A tyrosine in a surface loop marks this site on a CoA-binding protein from Lentisphaerota, with further loops and short stretches of helix and strand around it. The binder was a nanobody, numbered here sequentially rather than by an antibody scheme. All structures and binding changes described were computational predictions, not observations.

Target: MNAGKNSNIVVLGASNKPEKYSYMAVDMLKSHGFNVIPVHPSGISVCNLDTKRSLLEINASIDTLSIYVNSSLSSRESEAILKLNPRRIIFNPGTENPSLENICSQKGIEVIHACTLVLLRTSSF

Starting nanobody: QVQLQQSGGGLVQAGGSLRLSCAASGRTFRIIFMGWFRQAPGKEREFVGGIDGTSGTTTYADSVRGRFTISRDDAKATVYLQMNSLKPEDTAVYYCATIQLVEDDDYVDYKEIWGQGTQVTVSS

Here is the predicted structure of the unmutated complex.
Amino acid sequence: MNAGKNSNIVVLGASNKPEKYSYMAVDMLKSHGFNVIPVHPSGISVCNLDTKRSLLEINASIDTLSIYVNSSLSSRESEAILKLNPRRIIFNPGTENPSLENICSQKGIEVIHACTLVLLRTSSF
Amino acid sequence: QVQLQQSGGGLVQAGGSLRLSCAASGRTFRIIFMGWFRQAPGKEREFVGGIDGTSGTTTYADSVRGRFTISRDDAKATVYLQMNSLKPEDTAVYYCATIQLVEDDDYVDYKEIWGQGTQVTVSS
């Protein structure tokens, strides 16, 4: 199910470097009118947005969590991801985590394997 | 560094067929997507079709669906575009492209690599 306008979108592993796909995802999500929350332990601003250092700093209801970290890191974050309880979670290519995906599905979180940028470019986000 | 080498273009009459090849060399990265784009004179580059590197699922632009087929040979790191029932409107420079997985520590990113382009000309 697509995200509605003004939805809160979290990007886990958001880079502040413009050439990185995770930066481009934040930028494109922002340009599409979503409320974007970049997450990176550095805390460095992304696309003039305040970056959270941890998922645990987020107190808003989250429609979508987009993953740009490998399975090792997302496994370490699994409790925080479940506490965040997004409506859906997008595993971008190369971020697949079968154990986490199964747990998310069992909790009613919609699991999507897709490129976030492709979803946005094709109006399927 | 990965390079993409294209081959198989040329001149063909309408209704004819061509097979384009795109071979990756210097493979040190996981290829997650391979696809074909084309650019006709005076027009923007447009997507033709592609194949997901993990699932093998193929996707095609509406304008070529049913006429073009994408396949790959993983042993040769090569993707093919079989173009059948060619029309003059298919005349373009065809580019192959890959998206390759790049990891920096625990963070995932991607790199786009483009082939040199192959001219396809379909005469009426």

That tyrosine, target Y68, met the binder's CDR3, which supplied most of the starting contacts. Each variant was built on the incumbent, the best design so far, and compared with it. Substitutions always refer to the binder.

The predicted effect of Y107W+Y110R on binding was strongly unfavorable, and no reliable pose emerged. Y107 had rested against target G13, H40, V69 and L73, while Y110 had lain against target Y21, Y68 and P93 and hydrogen-bonded to the P93 backbone. Tryptophan may have been too bulky, or arginine a poor replacement for a ring among rings.

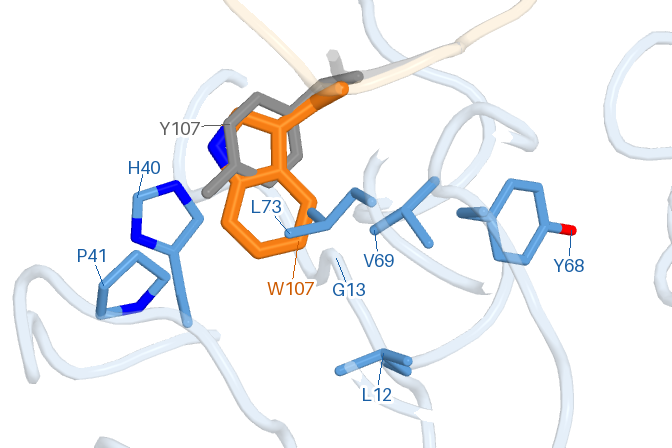
Y107W near target G13, H40, V69 and L73, with the old side chain gray, the new one orange and target residues blue. The close-ups each come from a single predicted structure, whose polar contacts are dashed; the discussion ignores those that don't recur across predictions.

For the D52V+T54K+V108I+E112P variant, the interface was predicted to bind better, and it became the incumbent. In CDR2, previously idle positions now reached the target: V52 grazed H113 and A114, and K54 lay against E96, a plausible charge match. I108 kept valine's backbone hydrogen bond to target Y68 and its packing on Y68, V69, N70 and T95. P112 gave up a hydrogen bond to target Y21. Binder F33 and framework F47 also gained contact with target V118, and F47 with T122. The broader footprint probably helped, though no substitution was isolated.

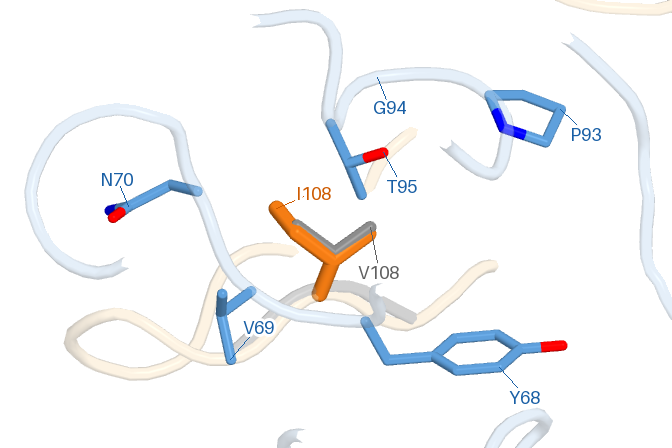
V108I among target Y68, V69, N70 and T95.

According to the model, F33S+I99D+L101D+D109E likely diminished binding severely, leaving no trustworthy pose. F33 had covered target V118, I99 had touched P93, and L101 had brushed P93 and G94. Serine and aspartates probably suited these nonpolar surfaces badly. Lengthening D109 may also have disturbed its salt bridge to target K20.

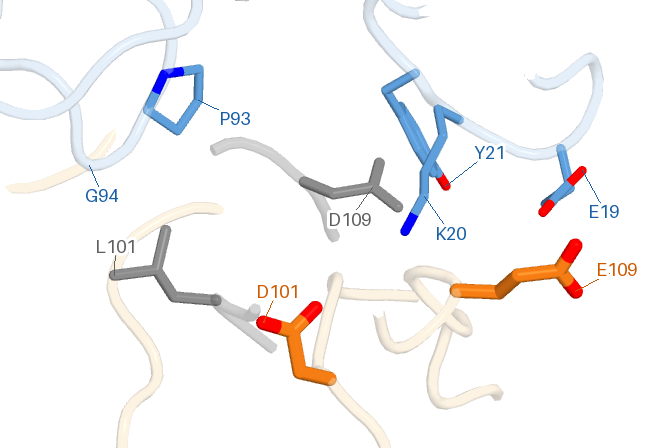
D109E and L101D, overlaid on the earlier pose, near target K20, Y21, P93 and G94.

F33L+L101F+E103R+D106N had a strongly unfavorable predicted effect, with no dependable placement. E103 and D106 had both hydrogen-bonded to target N70, and D106 had formed a salt bridge with target R76. Reversing one charge and removing the other may have made the loop too positive beside R76, though the reshaped hydrophobic side chains at 33 and 101 could also have contributed.

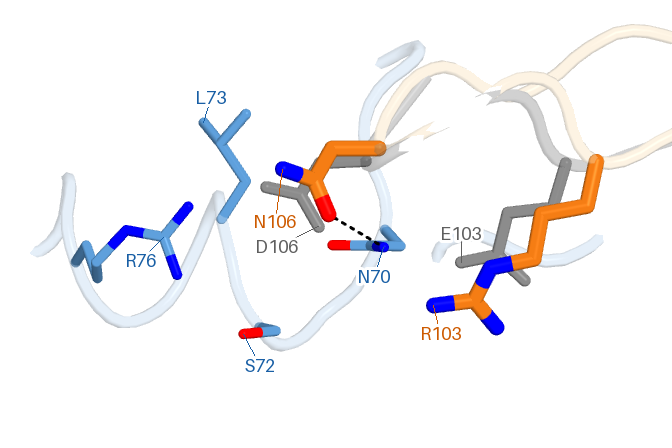
D106N and E103R near target N70, L73 and R76.

With Y107N+Y110K, the interface was expected to bind far worse, and the model could not settle on a pose. Both tyrosines were again replaced, this time with no ring left. Asparagine probably could not cover the surface from target H40 and P41 to L73, and lysine offered no flat face to target Y21, Y68 and P93.

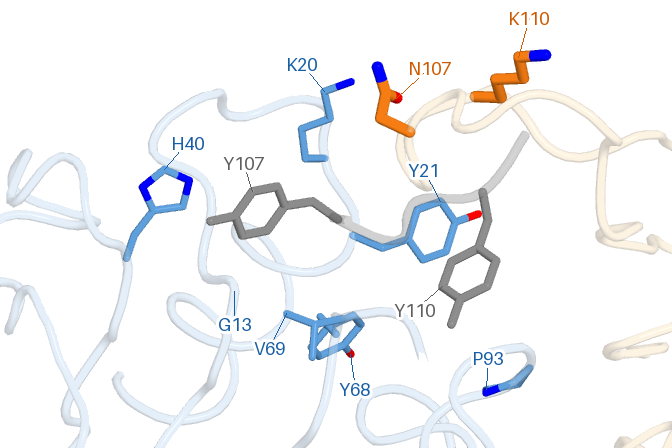
Y107N and Y110K, overlaid on the earlier pose, near target G13, Y21, H40, Y68 and P93.

The model indicated that I32R+Y107G+I108L+Y110D likely weakened binding greatly, and it gave no credible pose. Glycine removed the side chain at 107, and charges replaced I32 and Y110, which had both touched target P93. With so much packing presumably lost, little could be inferred about leucine at 108.

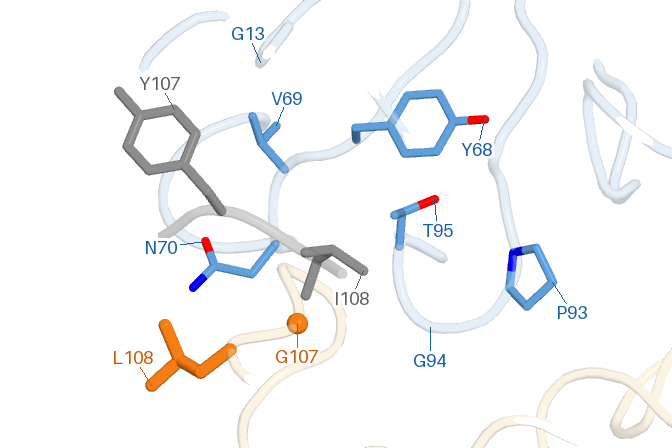
I108L and Y107G, overlaid on the earlier pose, near target G13, Y68, V69, N70 and T95.

For E103R+K111I+P112E, the computed effect was strongly unfavorable, with the binder's position uncertain. K111 had made no stable contact, and P112E restored a starting residue. Suspicion therefore fell on E103R, which replaced a hydrogen-bond partner of target N70 with a long positive side chain.

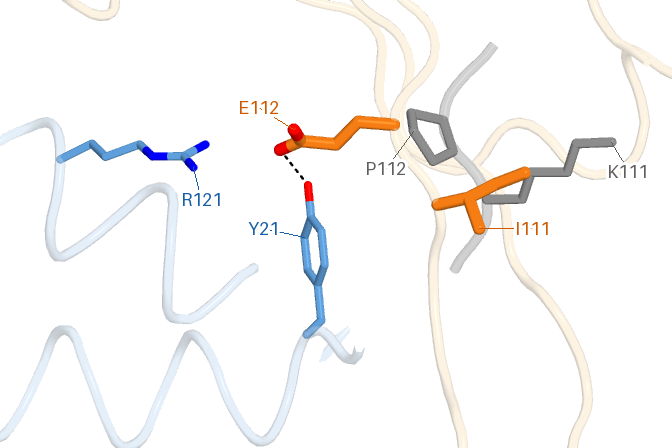
P112E and K111I near target Y21 and R121.

The K54I+T57S+D105E+P112E variant was predicted to bind far worse, although it retained a pose. E112 regained the hydrogen bond to target Y21 and E105 made one through its backbone to target N70, while S57 remained out of contact. However, I54 lost target E96, binder F47 and T59 left target V118, and I99 left target P93. The new hydrogen bonds apparently did not repay the lost packing.

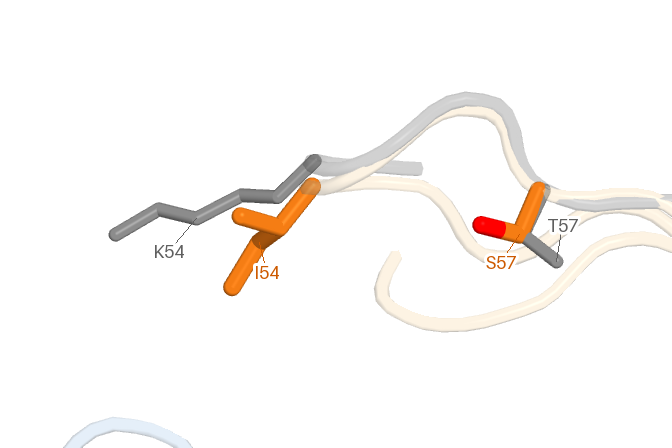
K54I and T57S, with the old binder overlaid on the new pose and no target residue close enough to draw.

By the model's account, K54T+K111I+P112E likely diminished binding. E112 again bonded to target Y21 and I111 found no partner, but T54 lost target E96. The pose shifted, taking F33 and F47 off the target's V118/T122 helix. As in the preceding variant, this suggested that K54, P112 or both supported the broader footprint. That a pose survived K111I+P112E here also strengthened the case against E103R.

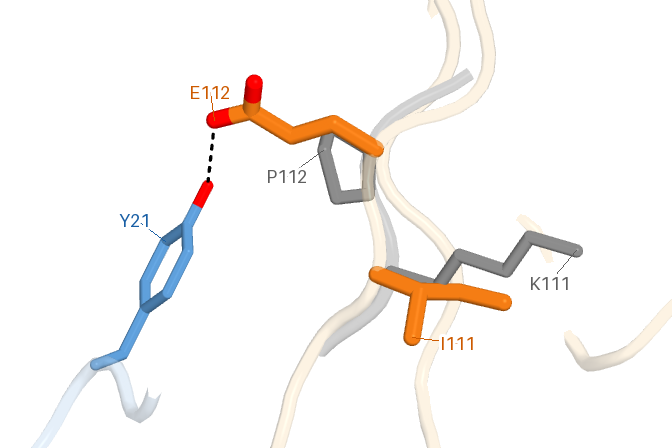
P112E and K111I near target Y21.

The predicted effect of I99L+V102T+D106G was favorable, making this the incumbent. L99 packed against target Y21 where isoleucine had met P93, and position 102 stayed out of contact. G106 kept the backbone hydrogen bond to target N70 but shed aspartate's other contacts, including the salt bridge to target R76, which thus appeared dispensable. Glycine may have eased the loop's shape, but the contacts alone did not explain the gain.

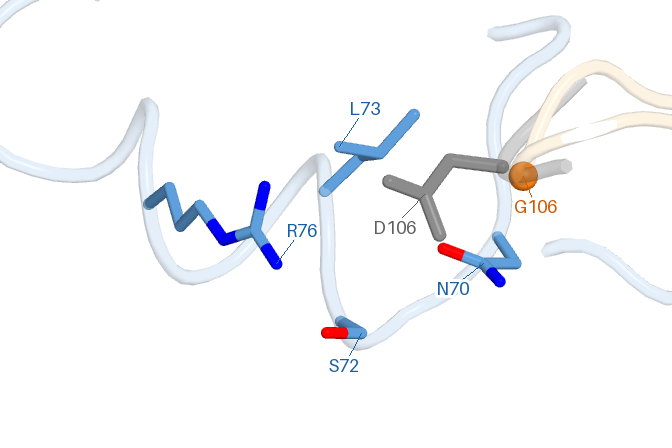
D106G near target N70, L73 and R76.

For S55G+G106S+I108R, the modelled interface bound far worse and had no reliable pose. S55 had touched target H113, and G106 had bonded through its backbone, which serine could in principle still do. The likeliest problem was arginine at 108, a long charged group where isoleucine had fitted among target Y68, V69, N70 and T95.

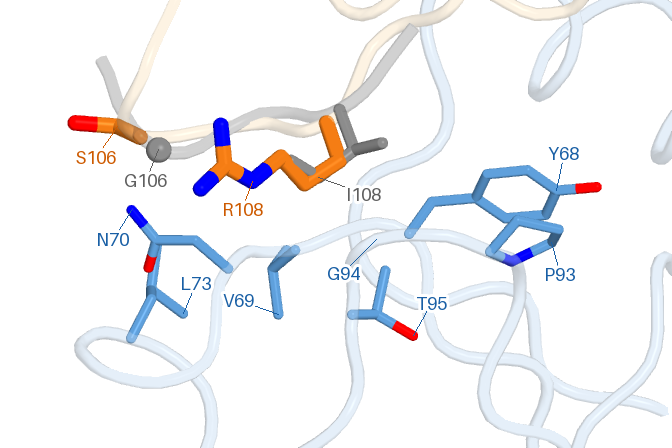
I108R and G106S near target Y68, V69, N70, L73 and T95.

The model suggested that I32V+T59V+Y107L+D109E likely reduced binding. V32 still touched target P93, and V59 kept target V118 but lost T122. Of tyrosine's broad patch, L107 retained only target H40. E109 held its hydrogen bond to the target Y21 backbone and added one to S22, but lost the K20 salt bridge. Binder L101 and P112 gained packing, while F33 left target P93 and V52 and S55 left H113. The losses at 107 and 109 offered the most plausible explanation.

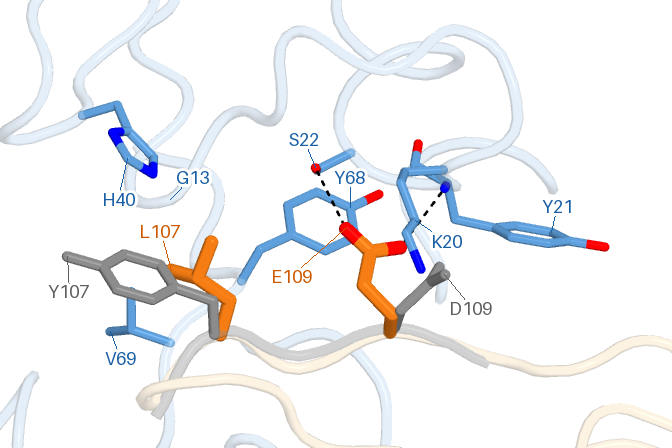
Y107L and D109E near target G13, K20, Y21, S22 and H40.

I32S+I108K carried a strongly unfavorable prediction for binding, with no convincing pose. Serine withdrew nonpolar surface from target P93, and lysine, like arginine earlier, brought a positive charge into the niche by target Y68 and V69. Either could have been responsible.

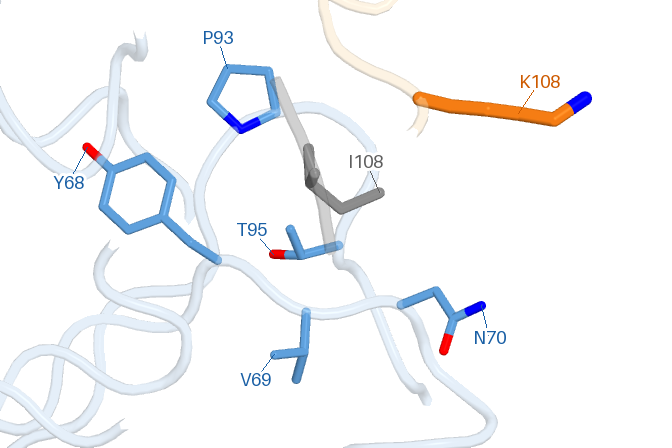
I108K, overlaid on the earlier pose, near target Y68, V69, N70 and T95.

With K54I+G106D+Y110F, the interface was computed to bind far worse, and the pose became uncertain. I54 removed the lysine facing target E96, and D106 restored the starting residue, but each had been compatible with a pose before. Phenylalanine kept the ring at 110 without the hydroxyl, hinting that the hydrogen bond to the target P93 backbone mattered.

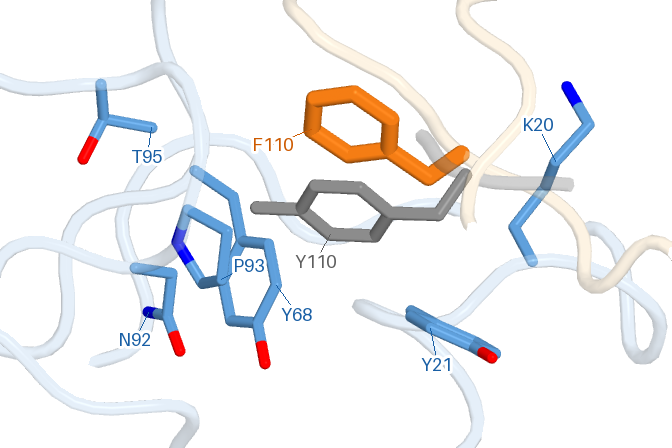
Y110F near target Y21, Y68 and P93.

From the model's output, I32V+T57S likely enhanced binding, and it became the incumbent. V32 touched target G94 as well as P93, and S57 settled against target H113, which threonine had only skimmed. Binder L101 gained G94, while V52 left H113. The smaller side chains may have allowed a closer fit. Both had appeared in losing variants, a reminder that a combination's outcome need not hold for each member.

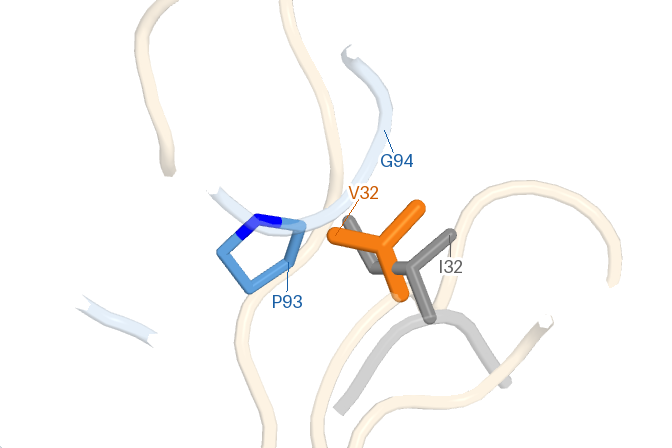
I32V beside target P93 and G94.

This was the best design overall, with a confidently modelled interface and far better predicted binding than the start. It carried I32V+D52V+T54K+T57S+I99L+V102T+D106G+V108I+E112P.

Final nanobody: QVQLQQSGGGLVQAGGSLRLSCAASGRTFRIVFMGWFRQAPGKEREFVGGIVGKSGSTTYADSVRGRFTISRDDAKATVYLQMNSLKPEDTAVYYCATLQLTEDDGYIDYKPIWGQGTQVTVSS

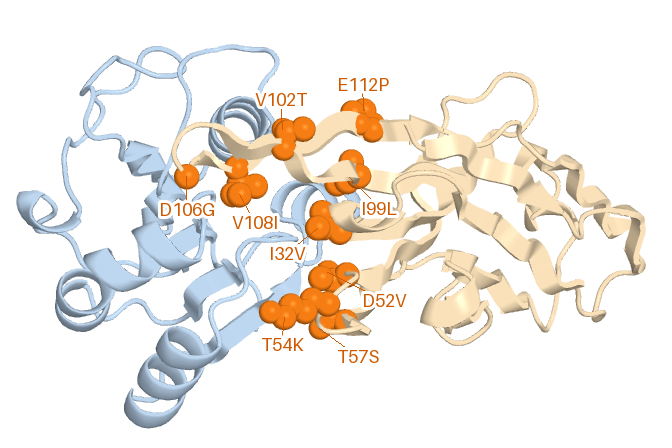
The final complex, with the target pale blue, the binder pale orange and side chains that differ from the start as orange spheres.

The predictions favored a CDR3 core with tyrosine at 107 across target H40, V69 and L73, a β-branched hydrophobic residue at 108 beside target Y68, aspartate at 109 for target K20, and tyrosine at 110 for target Y21, Y68 and P93. Target N70 was well served by E103 and the backbone of G106. Around this core, the best design placed nonpolar side chains at 32, 33, 52 and 101 over target P93 and G94, leucine at 99 against Y21, phenylalanines at 33 and 47 on the V118 helix, lysine at 54 by E96, and serines at 55 and 57 by H113. Although substitutions were only tried in combination, the predictions argued against replacing either core tyrosine, placing positive charge at 103 or 108, putting polar or charged groups over target P93, and trading broad packing for peripheral hydrogen bonds.